The target is a HEPN AbiU2-like domain-containing protein from Chromobacteriaceae.

Target sequence: MTEQQEDYIHLSVCINQLNHAWKTLNLVKNTKDNPLSGPAFCYGLIEYTRAYTTSRGTIKRKRKLDQKWIPSKYLALHNRIIDARDKIHAHSDLTTLEAFLHIDRANNTKPISMIQNNINGLEELENIEDIIHLIEETLNKLYMEQELLEASLKF

Starting minibinder sequence: SLEALIEEIVEEVRSMSKEEILAYLEEVKRNNPDAKPELQVLELPDGRAIFVFGIAGTLIVIPVDENGNVSVRVREYPFNQ

A model of the two together, with the target as the first chain:
């Protein structure tokens, strides 16, 4: 696979990750009084950070999304979200925790309590509109880059 | 209307050179700030170029081959639902 093909695939994966975060955060915004809004919000932040984490399992070379796509007005917000992810990783394996919350924990509050005790970033919930706008503005630029890369591969 | 603007852009760029397309799209960008226009350009060493122009939720993709032949595609920004 060429380097250009790997760039296109990686970008497409990042776009998908940001869209997933966007969807999660819009759900949280639209269901504000749900007792799961805090945990869902933090999961949305984790989804957001995946695009900026070194890639694995998709392509041969390790890549992460460049910060150049982040609007300058949101760079401080972006950095706070990344910092919140780093503190979460220090306390737990988020992949395992996400699986438990999704599959079994409708009948058990322990994973929710564990998330509340171990998850940073919940203070950003009041900024959820700005986070959604950060994602939307980033995605718009990435969609343009995706079209540019696709056209360059088809020359 | 926005639709009319997009149709005009598509029609006008078909007969332009790369340099004319760049100048034209920069002018459209200056004249339509409320539509939040954006332009990305890739120039290749062999003379090919690709322009991607985003305006009001629409992407206009304009590849120009090494012989100056212009293609135009129009895409909508994906909805994230």

Nothing here is measured in a lab: every structure and every outcome is a computational prediction.

## Design 1: position 78

The replacement is P to R at binder position 78. It ranks worse than the starting design, which remains the current lead. P78 sits in a loop and rests against target Y143. Arginine trades a compact, rigid ring for a long, charged chain, but the variant has no reliably modelled pose to show whether that is the cause.

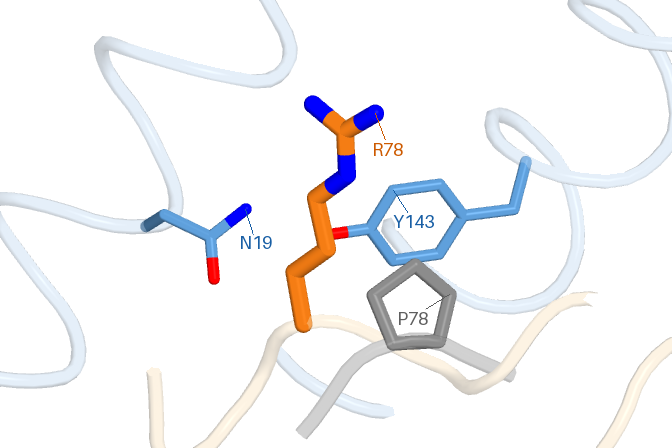
P to R at position 78 near target N19 and Y143, with the old side chain gray, the new one orange and target residues blue. In every panel, a dashed line is a polar contact in that particular model; the text goes by what most predictions agree on, which may be fewer bonds.

## Design 2: positions 48, 61 and 75

The replacements are R to M at position 48, V to G at 61 and R to N at 75. Predicted affinity is much lower. In the lead, R48 on strand 2 lies against target F155, while V61 on strand 3 meets target E147 and R75 on strand 4 grazes it. Losing the valine side chain or either positive charge could matter, but the new pose is uncertain and the effects cannot be separated.

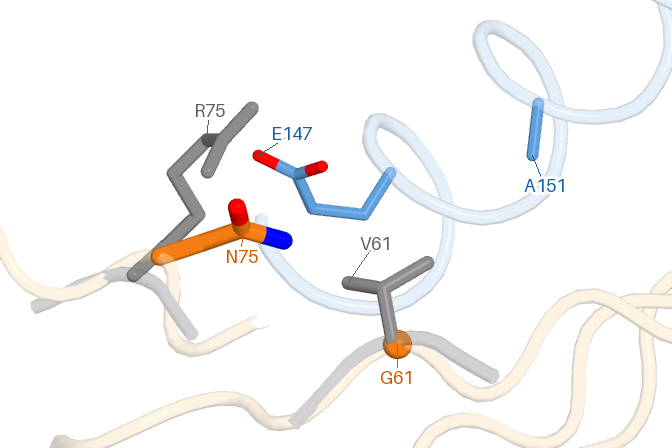
V to G at 61 and R to N at 75, overlaid on the lead's pose near target E147 and A151.

## Design 3: positions 38, 42 and 44

Strand 1 takes E to K at position 38, L to E at 42 and L to M at 44. Predicted binding is reduced. K38 still touches target M144 but loses the salt bridge that E38 makes with target K141. E42 only brushes target L148, where leucine fits snugly, and M44 contacts target S152 instead of F155. New hydrogen bonds from binder Y77 and N80 apparently do not compensate. The charge reversal is a plausible contributor, though it is not isolated.

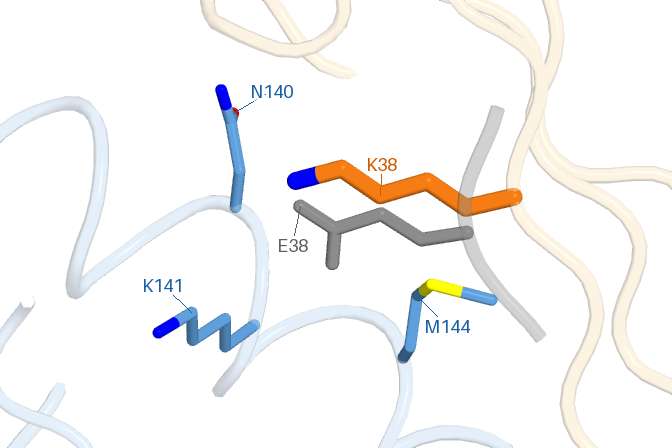
E to K at 38, with target N140, K141 and M144.

## Design 4: position 40

Q to H at position 40 is predicted to diminish binding. From strand 1, Q40 hydrogen bonds to the target backbone at K141 and E145 and leans on target M144. A stiff histidine ring may fit this spot less well than a flexible chain, although its placement is too uncertain to tell.

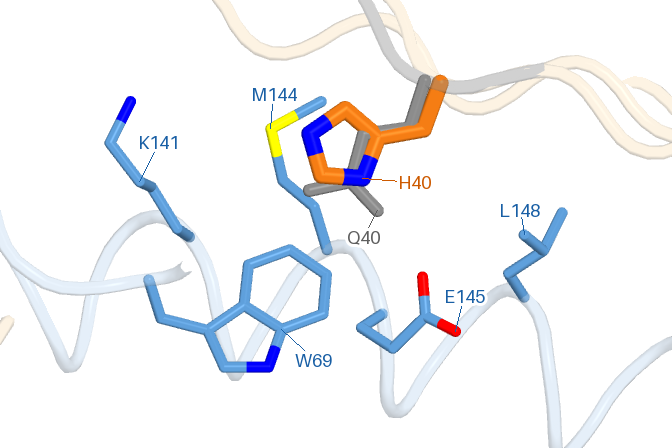
Q to H at 40, with target W69, K141, M144, E145 and L148.

## Design 5: position 44

With L to I at position 44, the design ranks far worse. L44 on strand 1 contacts target F155. Isoleucine is similarly hydrophobic and differs only in where it branches. No dependable pose emerges, and the contacts do not explain so large a drop.

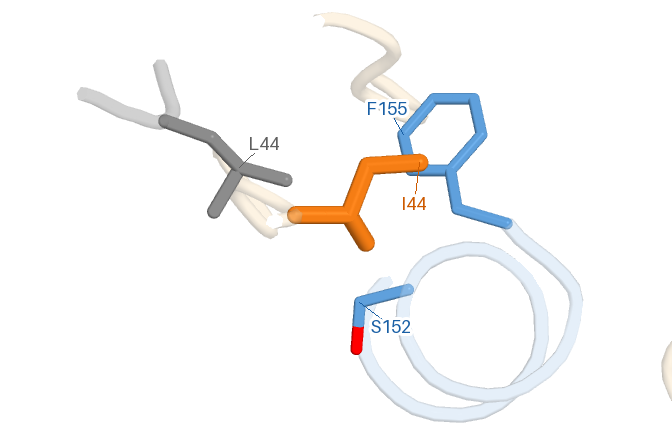
L to I at 44, overlaid on the lead's pose beside target S152 and F155.

## Design 6: position 75

R to M at position 75 is predicted to diminish binding sharply, and the variant cannot be placed with confidence. R75 has only glancing contact with target E147, but opposite charges attract at a distance. Both neutral replacements so far, N and M, appear in much poorer designs, suggesting that the positive charge matters.

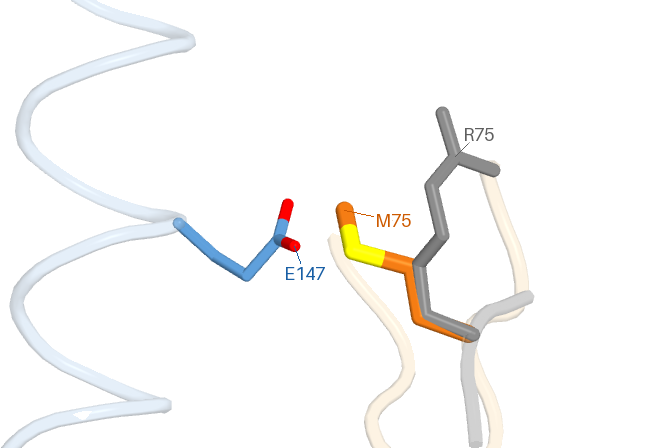
R to M at 75, overlaid on the lead's pose near target E147.

## Design 7: positions 40, 79 and 80

The replacements are Q to L at position 40, F to V at 79 and N to A at 80. Predicted binding is improved, and all three carry forward in the new lead. L40 gives up glutamine's hydrogen bonds and nestles against target M144 and E145, plausibly suiting their nonpolar parts. In the loop, neither F79 nor V79 has a steady target contact. A80 just reaches target E136, losing the contact of N80 with target W22 and its hydrogen bond to Y143. The gain belongs to the set as a whole.

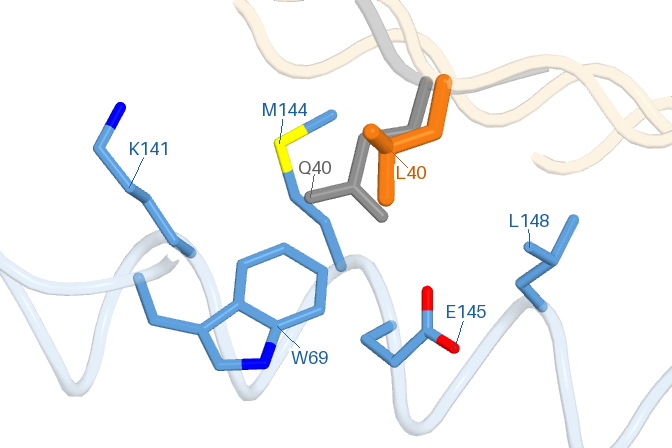
Q to L at 40, with target W69, K141, M144, E145 and L148.

## Design 8: positions 49, 52 and 54

Strand 2 takes A to L at position 49, V to L at 52 and G to Y at 54. Predicted affinity is far lower. V52 fits against target M144, E147 and L148, while A49 skims target F155 and G54 skims M144. Every replacement adds bulk, so crowding against the target helix is a reasonable guess, with no trustworthy pose to confirm it.

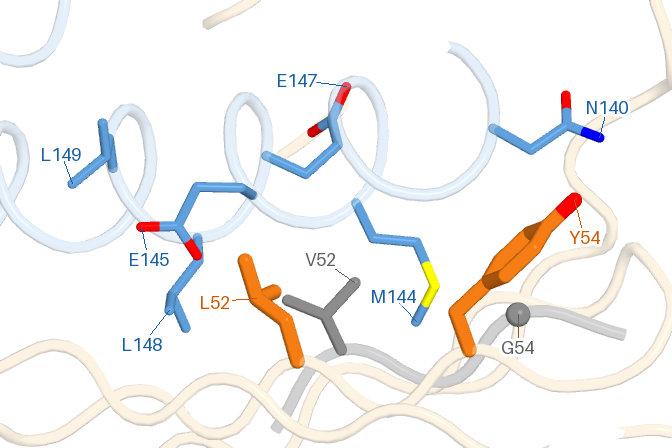
V to L at 52 and G to Y at 54, overlaid on the lead's pose with target N140, M144, E145, E147, L148 and L149.

## Design 9: positions 40 and 52

Combining L to A at position 40 with V to T at 52 ranks much worse. Both original side chains press on target M144. Alanine offers less nonpolar surface, and threonine puts a hydroxyl where valine has a methyl group. Either could weaken this patch, though the resulting pose is unclear.

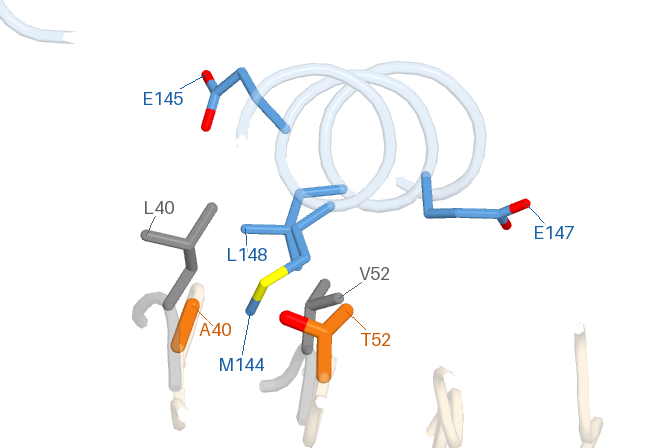
V to T at 52 and L to A at 40, with target M144, E145, E147 and L148.

## Design 10: positions 59 and 78

The replacements are L to W at position 59 and P to K at 78. Predicted binding is greatly reduced. L59 on strand 3 contacts target Y143 and M144, and P78 also meets Y143. Tryptophan may be too large here, but the uncertain pose and the accompanying lysine leave the cause open.

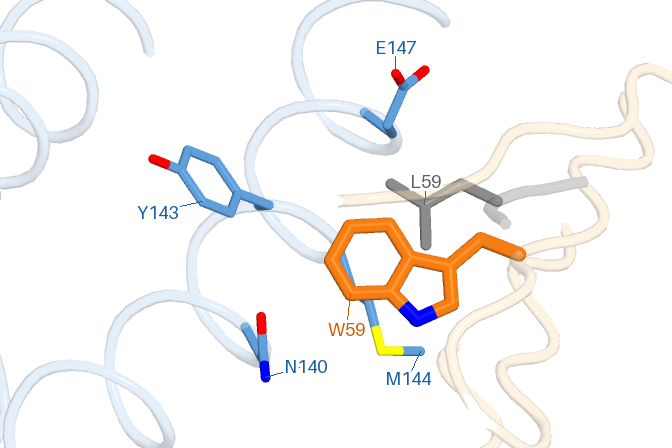
L to W at 59, with target N140, Y143, M144 and E147.

## Design 11: positions 40, 77 and 80

This design has L to I at position 40, Y to P at 77 and A to S at 80. It ranks far worse, with no convincing pose. In the lead, loop residue Y77 lies across target N140 and Y143. Proline would shorten that reach and constrain the backbone, while isoleucine could alter the fit against target M144. A80 has little contact to lose, but no single replacement can be blamed.

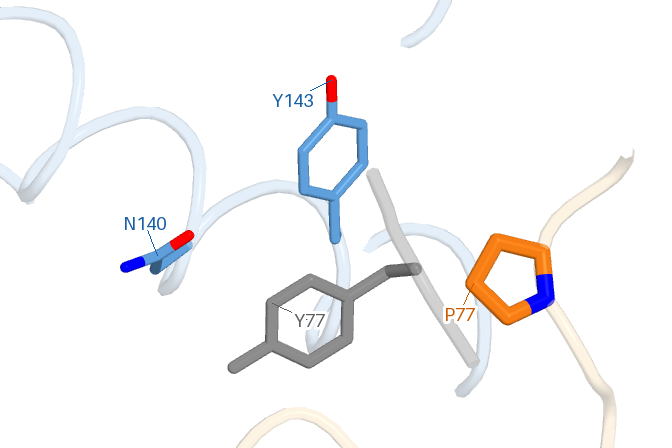
Y to P at 77, overlaid on the lead's pose near target N140 and Y143.

## Design 12: position 42

L to R at position 42 is predicted to boost binding, and this design becomes the current lead. R42 keeps leucine's contact with target L148 and adds a salt bridge to target E145. Arginine seems well suited, with a nonpolar stem for one neighbor and a positive tip for the other. Binder L40 now also reaches L148, and binder R73 no longer sits close to the like-charged target K154. Binder L44 and I50 lose contact with target F155.

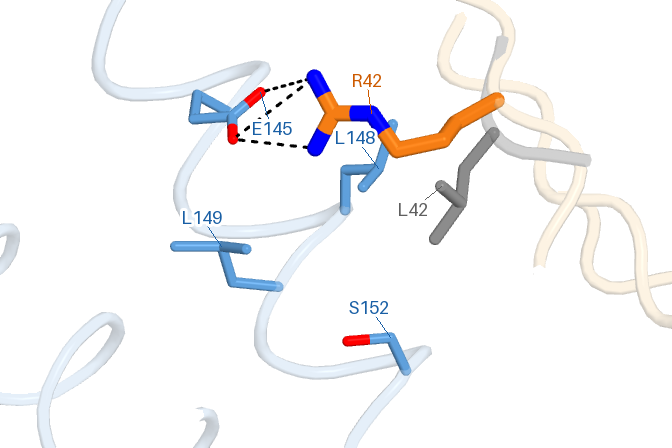
L to R at 42, with target E145, L148, L149 and S152.

## Design 13: position 78

P to R at position 78 is tried on the new lead. Predicted binding is essentially unchanged, so proline stays. Both side chains only graze target Y143 here. The same replacement ranks worse in design 1, where P78 sits more firmly on Y143, so its cost seems to depend on the surrounding interface.

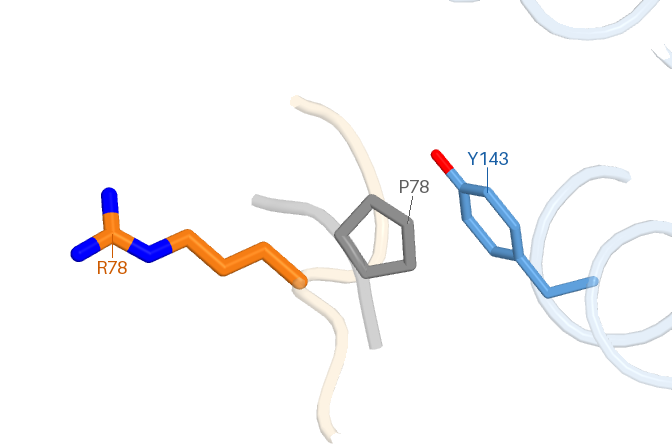
P to R at 78, beside target Y143.

## Design 14: positions 54 and 77

The replacements are G to A at position 54 and Y to R at 77. Predicted affinity is higher, and both enter the current lead. A54 settles against target M144, which glycine hardly reaches, so its methyl group may fill a small gap. R77 makes fuller contact with target N140 than Y77 does in the preceding lead. Binder L59 loses its contacts with target Y143 and M144. Either replacement, or both, could account for the gain.

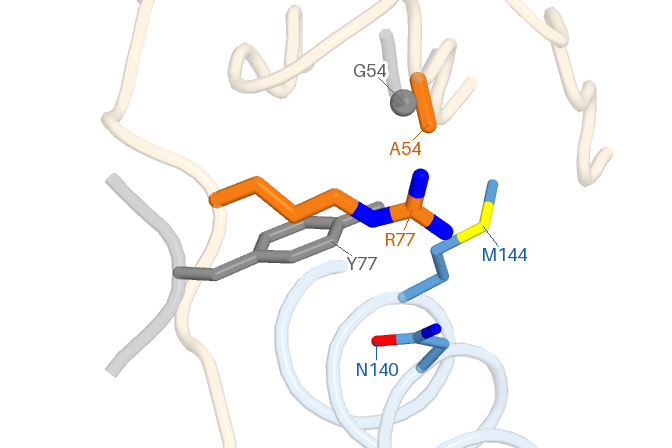
Y to R at 77 and G to A at 54, with target N140 and M144.

## Design 15: position 79

V to G at position 79 leaves predicted binding about the same, and valine is retained. Both residues make only marginal contact with target N19 and Y143, suggesting that this loop side chain contributes little. Binder R48 loses its packing against target S152 without evident cost.

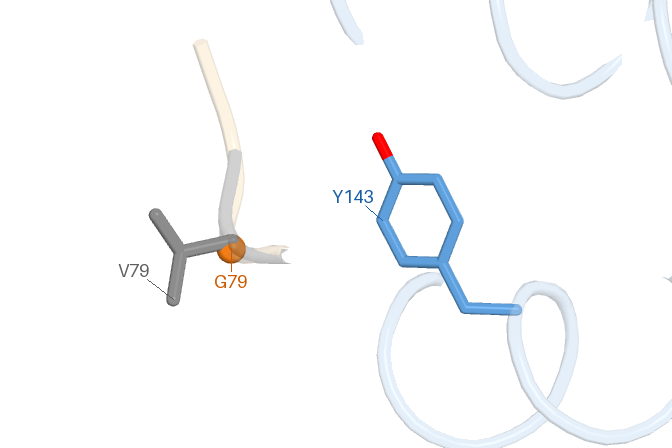
V to G at 79, near target Y143.

## Design 16: positions 40, 54 and 73

The replacements are L to Y at position 40, A to L at 54 and R to Y at 73. Predicted binding is severely reduced, and the pose is unreliable. L40 and A54 both sit on target M144, where larger side chains may not fit. R73 on strand 4 only skirts target E147 and A151, though tyrosine removes a positive charge there. Their individual effects are unresolved.

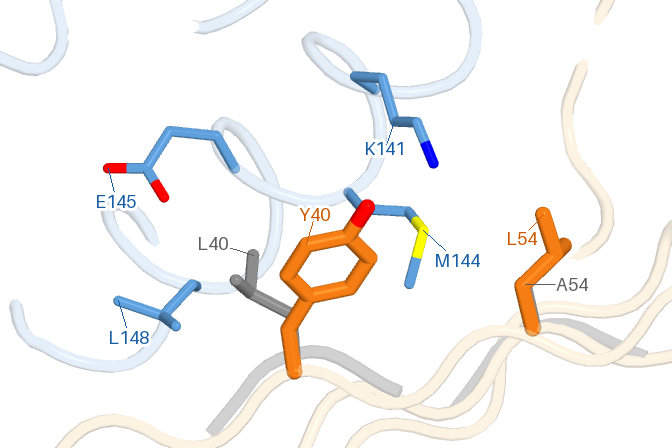
L to Y at 40 and A to L at 54, overlaid on the lead's pose with target K141, M144, E145 and L148.

## Design 17: positions 42 and 80

With R to L at position 42 and A to S at 80, predicted affinity is lower. L42 still contacts target L148 but cannot form the salt bridge to E145. S80 keeps the contact with target W22 that A80 has in this lead and adds a hydrogen bond to target N19. Binder L44 and R48 shift from target S152 to F155. Design 12 points to the lost arginine as the likelier cause, although serine is not tested alone.

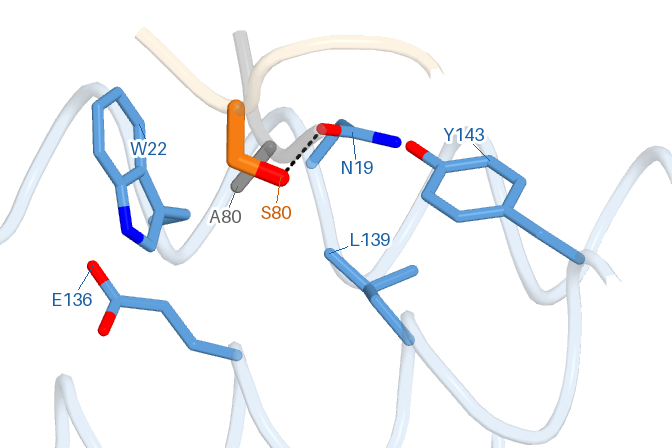
A to S at 80, with target N19, W22, E136, L139 and Y143.

## Design 18: position 40

L to Y at position 40, on its own, ranks far worse. L40 fits against target M144, E145 and L148, whereas Y40 merely brushes L148. The salt bridge from binder E38 to target K141 disappears, as does the hydrogen bond from binder R48 to the backbone of target S152, while contacts with target F155 return. The large ring appears to displace the binder, which could also explain design 16.

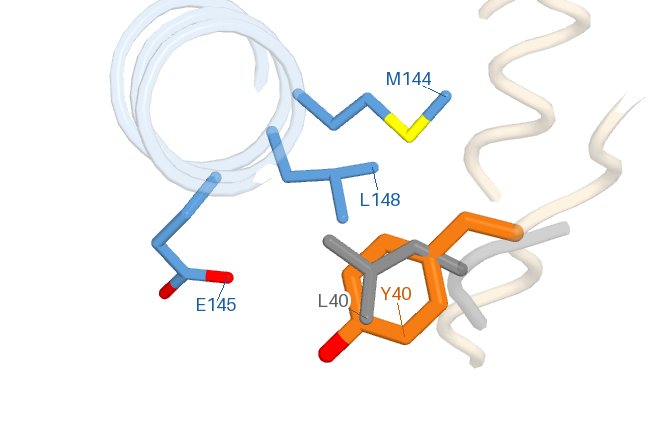
L to Y at 40, with target M144, E145 and L148.

## What this target wants

Design 14 is the best overall and ranks far better than the start, with a confidently predicted interface. It carries Q to L at position 40, L to R at 42, G to A at 54, Y to R at 77, F to V at 79 and N to A at 80.

Final sequence: SLEALIEEIVEEVRSMSKEEILAYLEEVKRNNPDAKPELLVRELPDGRAIFVFAIAGTLIVIPVDENGNVSVRVRERPVAQ

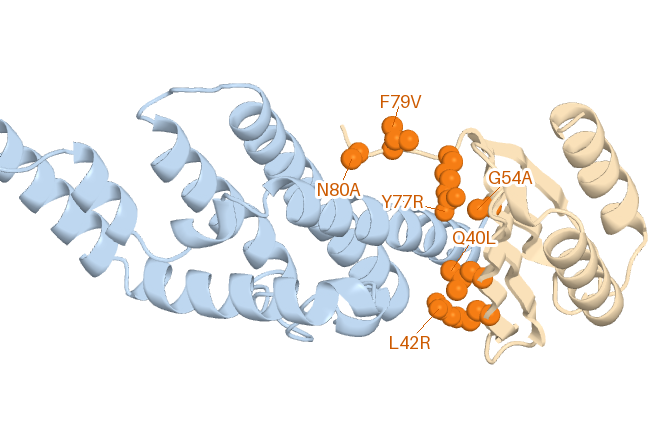
The final complex, with the target pale blue, the binder pale orange and side chains that differ from the start as orange spheres.

The predictions favor a sheet laid against the target helix around M144 and L148, with closely fitting nonpolar side chains: binder L40, I50, V52 and A54, flanked by V61. Around these, they favor complementary charges, with binder E38 facing target K141, R42 facing E145, and R75 facing E147 and E150. Binder L44 and R48 meet target S152. In the loop, binder R77 rests on target N140, P78 on Y143 and A80 on W22, while the Q81 backbone hydrogen bonds to target N19.

The predictions disfavor rings at binder position 40, isoleucine at 44 and loss of the arginine at 42 or 75. Extra bulk at 52, 54 or 59, threonine at 52 and a positive charge at 38 also look unfavorable, though each is tested only in combination. Positions 78 and 79 show some tolerance in the later leads, and added contact with target F155 is no sign of better predicted binding.